User: The target is an ASCH domain-containing protein from Pyrobaculum, or possibly one domain of it: MVKSRSTSDVEENPPPSRRYILMSIKPRFGWEILSGRKKYELRRLAGPLVEPGDVVYLYFTKPTAAVAGRFTAGVVFVAPPSNIPQLLAELGDVGVGGEDMEYVRGARYAMLIQVREHAQCRAPVKLSDLGLRPPPSYRRLDRYMGARLDELCEPPPKPGT

The starting design is a 63-residue minibinder: MRKIYIIRVRPKEEGKASFSFPVPEEELEEYKEKYEKKLKDGTVEVKDFEEAEKLQEFIMKLR

Computed backbone of the complex, before any changes:
């Protein structure tokens, strides 16, 4: 029998990269995402554009001070903050309100990021264990560090229907 | 490199919001069907972009 049908030592030509974002969030809002109550996350477009399919790891700020979960980005609406209230009205009750709007005040553009496939980490992951610092808002995470978070976070399997 | 398109929505109705959103190539036909009438009247546009950097540059130029 050949040991391992696929060898992990052939990583010089990996499949199309999974894209990762590391995002800082207050624990209260983070738990709203992980419970499914917050169906969109509102952010200033102050860095790379979040794209559909991006895996967004959530660093919960103090007192948690750890990555506690993740979601997969769905549709990402980009608009000036003044246009967001009308978009929200068209989307309905999606867990985004006035307190969220304070975070985008004064930005030239905002992203309204659909939350899909949210999952809690099995145990919180401290960024210091990875040699990472919390981002001011969010940043792109290279694929190797993202894969490390996949391993350490080990989200539970998707629930049966 | 993953192929990404930008859908830009510019409603003609007063008081309706303009916005954009990125769409991966495999989802593009679904959106073209959804927006068929609005593509014909110019309310919706589809742009293709080769790289993430060109996508971000395009977004930073939106008004």
């Amino acid at each position: 029998m050949v040991k391992s049908r696929s060898t992990s030592d052939v990583e010089e030509n990996p499949p199309p990269s999974r894209r990762y974002i590391l995002m800082s969030i207050k624990p209260r809002f983070g738990w709203e995402i992980l419970s499914g109550r917050k169906k969109y996350e509102l952010r200033r477009l102050a860095g790379p554009l979040v794209e559909p399919g991006d895996v967004v790891y959530l660093y919960f700020t103090k007192p948690t001070a750890a990555v506690a979960g993740r979601f997969t980005a769905g549709v990402v609406f980009v608009a000036p903050p003044s246009n967001i209230p009308q978009l929200l009205a068209e989307l309905g009750d999606v867990g985004v309100g006035g307190e969220d709007m304070e975070y985008v005040r004064g930005a030239r553009y905002a992203m309204l990021i659909q939350v899909r496939e949210h999952a809690q980490c099995r145990a919180p992951v401290k960024l210091s264990d990875l040699g990472l610092r919390p981002p001011p808002s969010y940043r792109r995470l290279d694929r190797y560090m993202g894969a490390r978070l996949d391993e350490l976070c080990e989200p539970p399997p998707k629930p049966g229907t | 490199m993953r192929k990404i398109y930008i859908i830009r929505v510019r409603p003609k109705e007063e008081g309706k919001a303009s916005f954009s959103f990125p769409v991966p190539e495999e989802e593009l036909e679904e959106y073209k069907e959804k927006y068929e009438k609005k593509l014909k009247d110019g309310t919706v546009e589809v742009k293709d972009f080769e790289e993430a950097e060109k996508l971000q540059e395009f977004i930073m130029k939106l008004r």

How does it sit on the target?

Expert: All structures and outcomes here are computed predictions, and real binding may differ. The binder's second strand runs alongside a target strand, with a backbone hydrogen bond from Ser20 to target Val78. Binder Phe19, Phe21 and Pro22 cover a hydrophobic patch that includes target Leu49, Val75, Val76, Phe77 and Leu87. The preceding loop meets target Asn83 and Gln86, while Gln56, in the binder's second helix, hydrogen-bonds to the backbone of target Gly47. This design is our first template, the reference against which variants are compared.

User: What does Ala52Tyr do?

Expert: Predicted binding is reduced. Ala52, in the second helix, has no lasting contact with the target, and the tyrosine variant cannot be placed reliably. A large ring may not fit here, though that is only an inference.

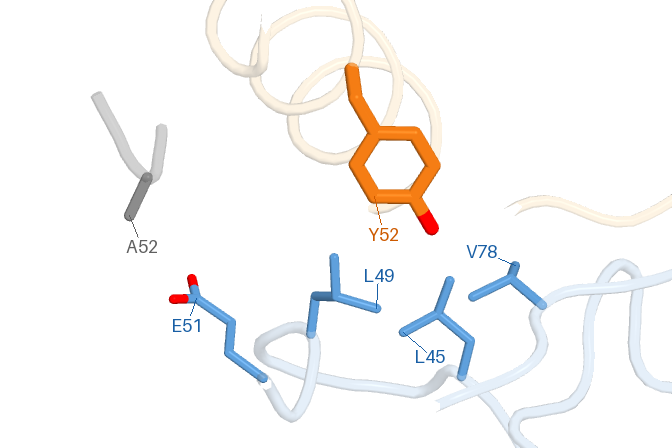
Ala52Tyr overlaid on the template's pose, with the old side chain gray, the new one orange, and target Leu45, Leu49, Glu51 and Val78 blue. In every panel, a dashed line is a polar contact in that particular model; some don't hold up in repeat predictions, and the text doesn't count them.

User: And Lys34Ile, in the first helix?

Expert: The modelled interface deteriorates sharply. Lys34 does not engage the target, yet the variant's position becomes uncertain. Isoleucine, branched close to the backbone, may suit this helix less well than lysine.

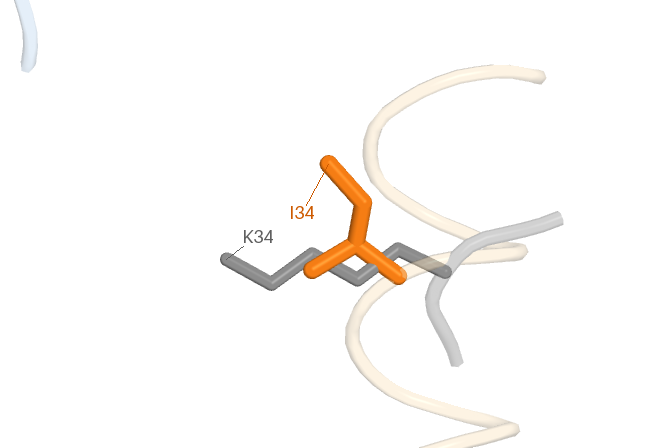
Lys34Ile overlaid on the template's pose, with no target residue near enough to draw.

User: What about Leu55Ala?

Expert: It is predicted to boost binding greatly, and this variant becomes the template. Neither side chain at this second-helix position holds the target, so the effect appears indirect. Binder Arg2 trades its hydrogen bond to the backbone of target Pro52 for a salt bridge with Glu51. Binder Tyr31 reaches target Val75, and Lys38 pairs with target Glu90. Removing bulk may let the binder settle more closely.

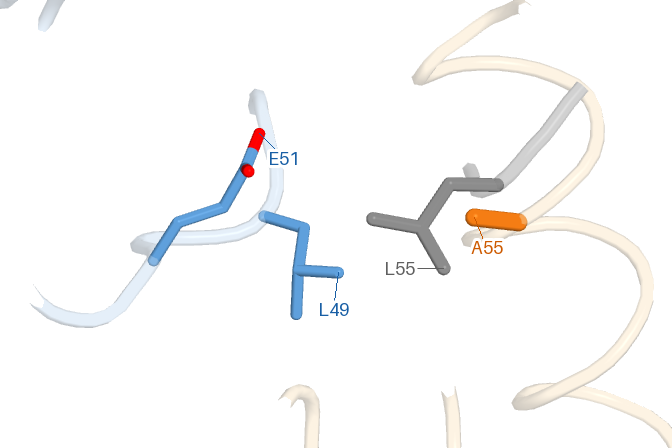
Leu55Ala near target Leu49 and Glu51.

User: How does Arg2Leu fare?

Expert: Predicted binding is greatly reduced. Arg2, near the binder's amino terminus, pairs with target Glu51 while also lying against the similarly charged Arg19. Leucine keeps neither contact, and it puts a hydrophobic group in charged surroundings.

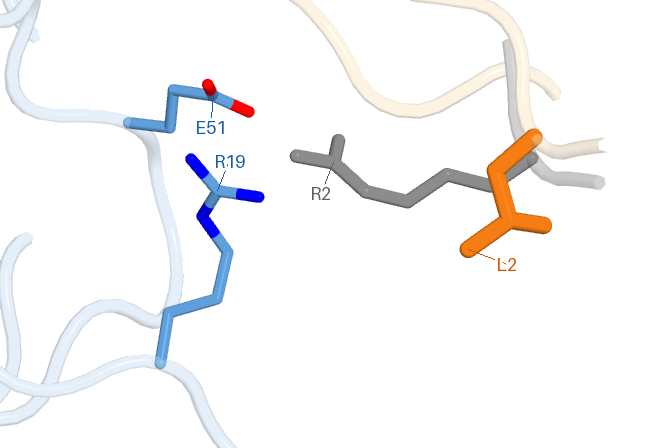
Arg2Leu beside target Arg19 and Glu51.

User: What happens with Ala17Ser?

Expert: The modelled interface deteriorates markedly. In the loop before the second strand, Ala17 nestles against target Asn83 and Gln86, whereas serine touches only Asn83. Its hydroxyl gains no hydrogen bond to the target in return, although these contacts hardly explain so large a drop.

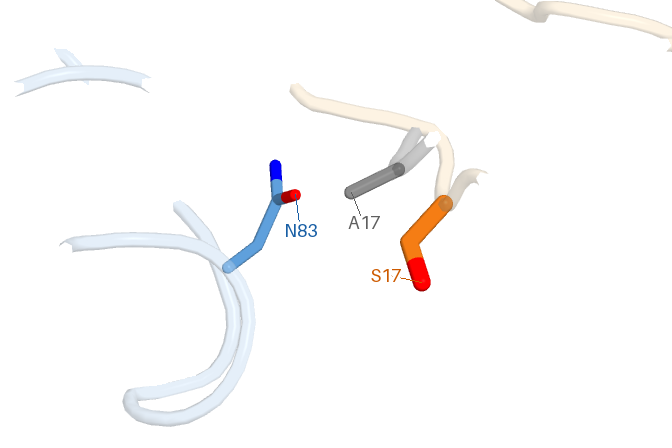
Ala17Ser by target Asn83, with the template overlaid on the variant's pose.

User: And Ala17Arg?

Expert: Predicted binding is essentially unchanged, so alanine stays. Arginine keeps the contact with target Asn83 and hydrogen-bonds to Ser82, Asn83 and, through its own backbone, Gln86. Meanwhile, binder Gly15 loses its backbone bond to Gln86. The gains and losses may cancel.

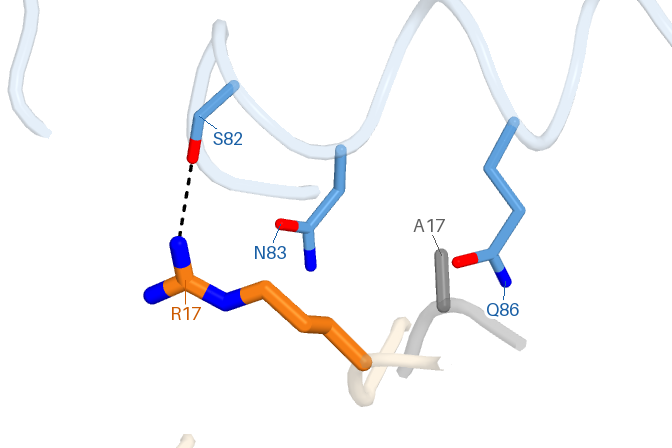
Ala17Arg with target Ser82, Asn83 and Gln86.

User: What does Arg2Glu do?

Expert: It leaves predicted binding about the same and is not adopted. Glutamate gives up the contacts with target Arg19 and Glu51, just as leucine does, so the salt bridge looks dispensable. Leucine's penalty more plausibly comes from placing a hydrophobic side chain where a polar one is preferred.

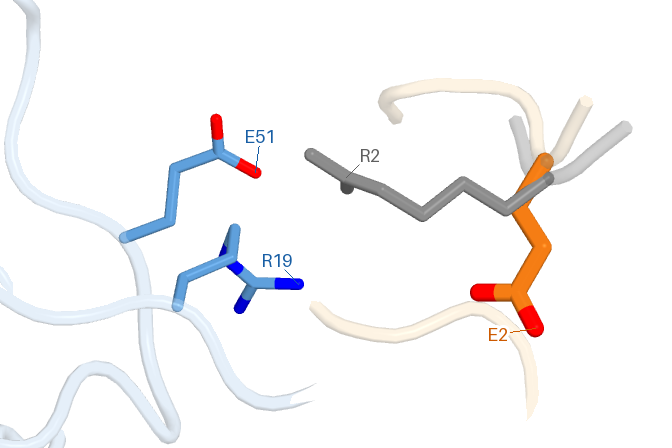
Arg2Glu beside target Arg19 and Glu51.

User: How about Ala17Asp?

Expert: This substitution is predicted to diminish binding. Aspartate touches target Asn83 and bonds to it through the backbone, but Gln86 loses contact with both this residue and binder Gly15. Serine also lets go of Gln86, while arginine retains a link, which suggests that contact matters.

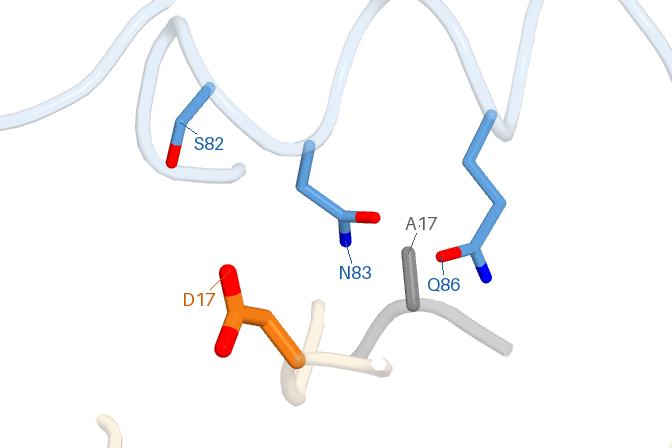
Ala17Asp with target Ser82, Asn83 and Gln86.

User: What comes of Gln56Asn?

Expert: The modelled interface deteriorates. In the template, Gln56 hydrogen-bonds to the backbone of target Gly47 and Leu49 and rests against Leu49. Asparagine offers the same amide on a side chain one carbon shorter, and it only grazes those residues. Reach seems to be what it lacks.

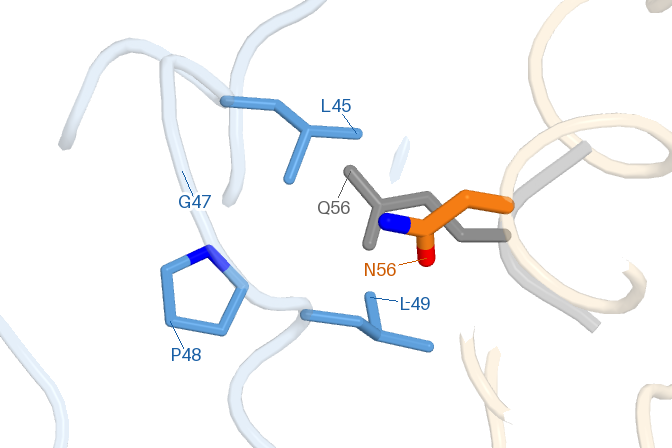
Gln56Asn at the target loop containing Leu45, Gly47, Pro48 and Leu49.

User: And Ala17Thr together with Gln56Trp?

Expert: Predicted binding is reduced substantially. Thr17 hydrogen-bonds to target Asn83 and touches Gln86 and Leu87. Trp56 leans on target Leu45 but gives up glutamine's bonds to the loop backbone. Despite new contacts elsewhere, the binder's Tyr31 and Lys38 part from target Val75 and Glu90. Losing Gln56's bonds would fit the asparagine result, but either substitution could be responsible.

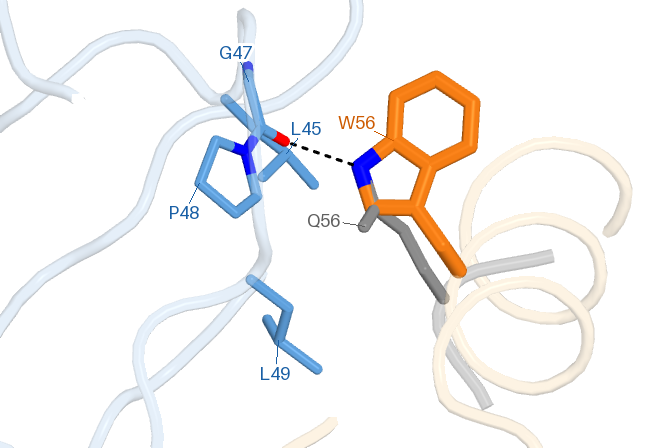
Gln56Trp, from the double variant, near target Leu45, Gly47, Pro48 and Leu49.

User: What about Ile4Pro with Lys38Gln?

Expert: The pair is predicted to diminish binding. Ile4, in the first strand, lies against target Glu51, which proline scarcely reaches. Proline also lacks the backbone amide hydrogen that strands use to pair. In the first helix, neutral Gln38 loses lysine's salt bridge with target Glu90, and Tyr31 leaves target Val75. The effects of the two substitutions cannot be separated.

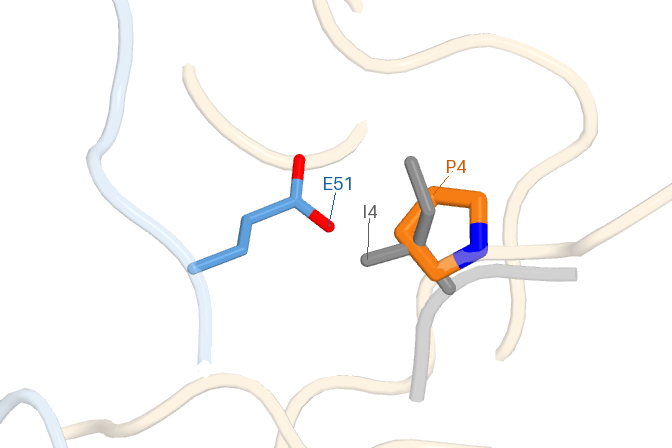
Ile4Pro, from the double variant, beside target Glu51.

User: Does Tyr31Trp change anything?

Expert: Predicted binding is about unchanged, and tyrosine is retained. Either aromatic ring reaches from the first helix to target Val75, so the larger one seems tolerated without adding anything.

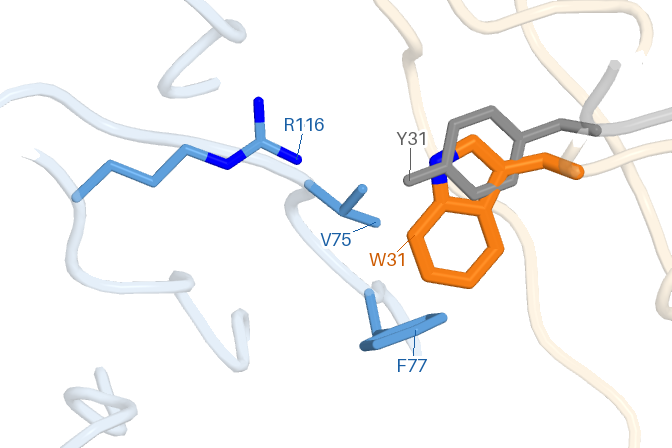
Tyr31Trp near target Val75, Phe77 and Arg116.

User: How do Ser18Val and Ser20Tyr fare together?

Expert: The modelled interface deteriorates severely. Both positions keep their backbone hydrogen bonds, 18 to target Asn83 and 20 to Val78, but binder Gly15 and Ala17 lose contacts with target Gln86. The added bulk may displace the loop, though it is unclear which substitution would do so.

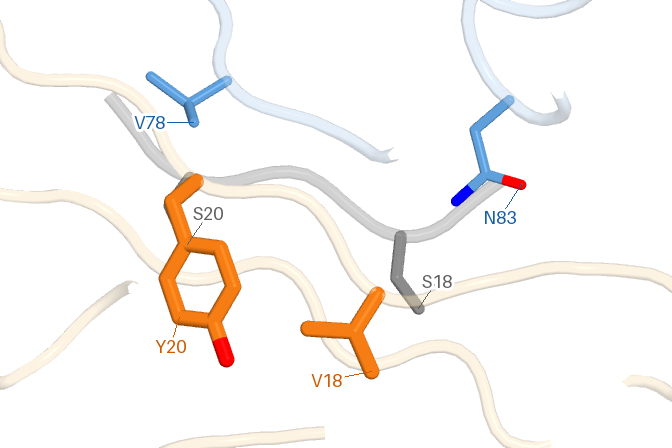
Ser18Val and Ser20Tyr with target Val78 and Asn83.

User: And Pro24Ser?

Expert: Predicted binding is improved, making this the new template. Pro24, just after the second strand, touches target Pro52, and serine gives that up. Binder Gly15 also loses its bond to target Gln86, while Tyr31 gains a hydrogen bond to target Arg116. A less constrained backbone may let the first helix sit more favorably.

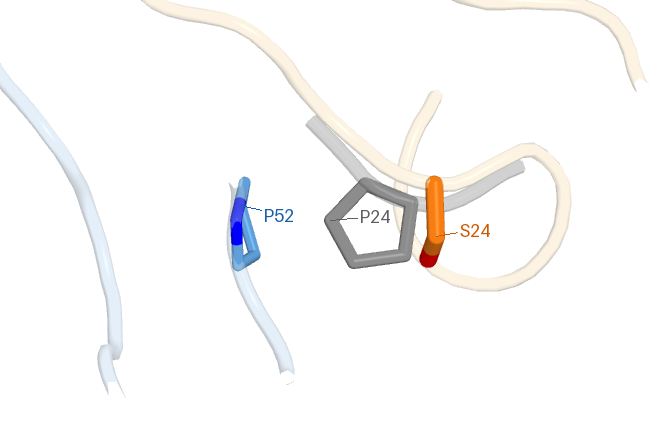
Pro24Ser next to target Pro52.

User: What does Ala52Trp do?

Expert: It is predicted to diminish binding strongly. Ala52 now just brushes target Glu51. Tryptophan reaches target Leu49, but binder Arg2 is parted from Arg19 and Glu51. Since Arg2Glu loses those contacts harmlessly, their loss may be a symptom of crowding here, which would also fit the tyrosine result.

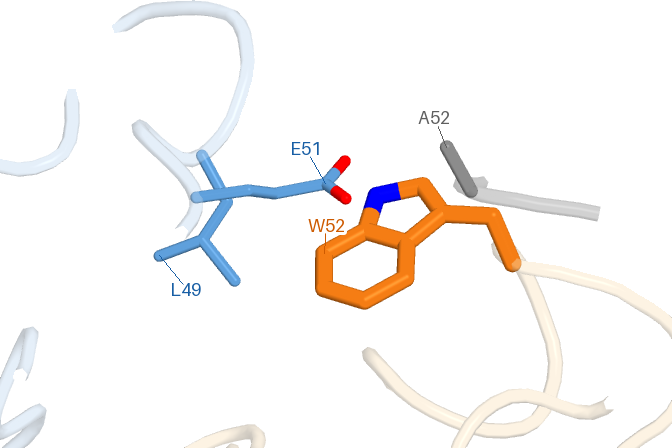
Ala52Trp near target Leu49 and Glu51.

User: How about Ile59Phe?

Expert: The modelled interface deteriorates. From the second helix, Ile59 contacts target Leu49 and Val78. Phenylalanine keeps Val78 but exchanges Leu49 for Leu45 and Tyr109. Across the interface, binder Glu27 and Tyr31 lose target Arg116, and Lys38 loses Glu90. The larger ring may tilt the binder away from these polar partners.

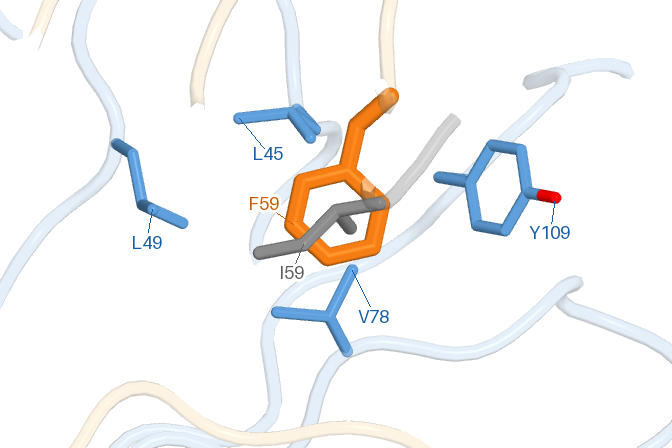
Ile59Phe among target Leu45, Leu49, Val78 and Tyr109, with the template overlaid on the variant's pose.

User: What happens with Phe21Ile plus Pro22Val?

Expert: The modelled interface improves, and both substitutions enter the template. Ile21 keeps phenylalanine's contact with target Phe77, while binder Val23 takes over at Val75. Val22 touches target Leu49, Pro52 and Val76 as proline does, and adds a backbone hydrogen bond with Val76. Valine has the amide hydrogen that proline lacks, and both new residues favor strands, so better strand pairing is a plausible cause. Neither can be credited alone.

Elsewhere, binder Gly15 regains target Gln86 and Gln56 reaches Leu45, while binder Lys16, Tyr31 and Leu62 lose contacts with target Glu90, Arg116 and Ala79, respectively.

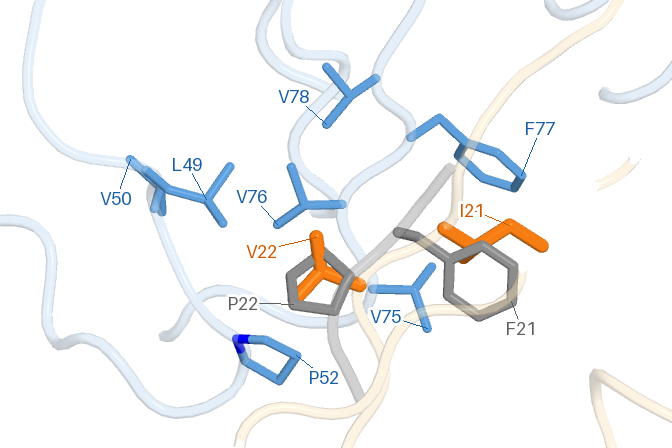
Phe21Ile and Pro22Val along target Val75 to Val78, with Leu49 and Pro52 nearby.

User: And Ser18Gly?

Expert: Predicted binding stays about level, so serine remains. The hydrogen bond to target Asn83 comes from the binder's backbone, and glycine makes it too. Binder Tyr35 gains a contact with target Phe77, without evident benefit.

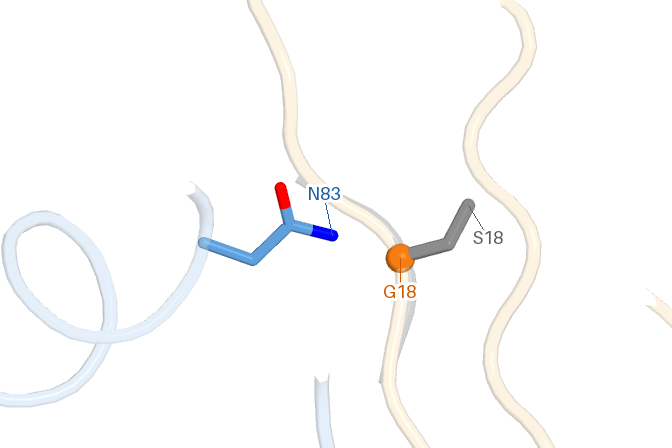
Ser18Gly beside target Asn83.

User: What about Ala17Gly?

Expert: Predicted binding is effectively unchanged, and the template keeps alanine. Glycine loses the methyl group's contacts with target Asn83 and Gln86 but preserves the backbone bond to Gln86 that this position now makes. Binder Gly15 loses its own bond to Gln86, and Tyr35 again meets target Phe77. As with arginine, a backbone link from position 17 to Gln86 may be enough.

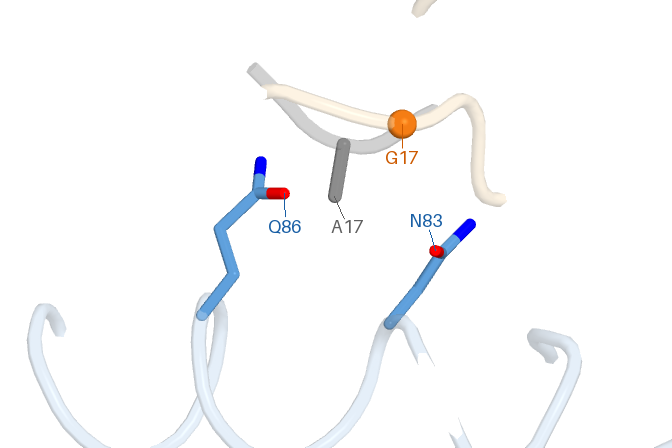
Ala17Gly with target Asn83 and Gln86.

User: Which design comes out best, and what does this target want from a binder?

Expert: The best design carries Phe21Ile, Pro22Val, Pro24Ser and Leu55Ala. Its interface is confidently modelled, and its predicted binding is greatly improved over the start.

Its sequence is: MRKIYIIRVRPKEEGKASFSIVVSEEELEEYKEKYEKKLKDGTVEVKDFEEAEKAQEFIMKLR

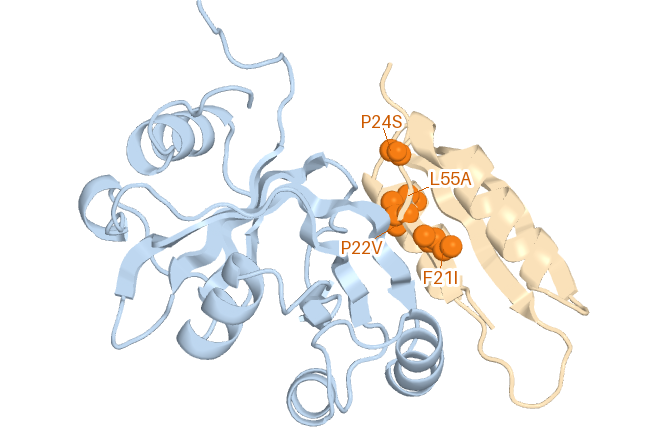
The final complex, with the target pale blue, the binder pale orange and the side chains that differ from the start as orange spheres.

The predictions favor a binder strand that pairs with target Val76 and Val78 through the backbone of positions 22 and 20. Hydrophobic side chains at 19 and 21 to 23 cover target Leu49, Val75, Phe77 and Leu87. Before that strand, the loop does best when it stays in touch with target Asn83 and Gln86, with alanine, glycine or arginine at 17 and serine or glycine at 18.

In the second helix, the predictions favor glutamine at 56 to reach the backbone of target Gly47 and Leu49, isoleucine at 59 against Leu49 and Val78, and alanine at 52 and 55. Binder Met60 and Leu62 add contacts with target Tyr109. The first helix supplies an aromatic ring at 31 for target Val75, with Glu27 and Lys38 complementing target Arg116 and Glu90.

The predictions argue against large rings at 52 and 59, a shorter amide at 56, serine or aspartate at 17, leucine at 2, isoleucine at 34 and proline at 24. Positions without a lasting target contact also deserve care, since some of the largest predicted changes arise there.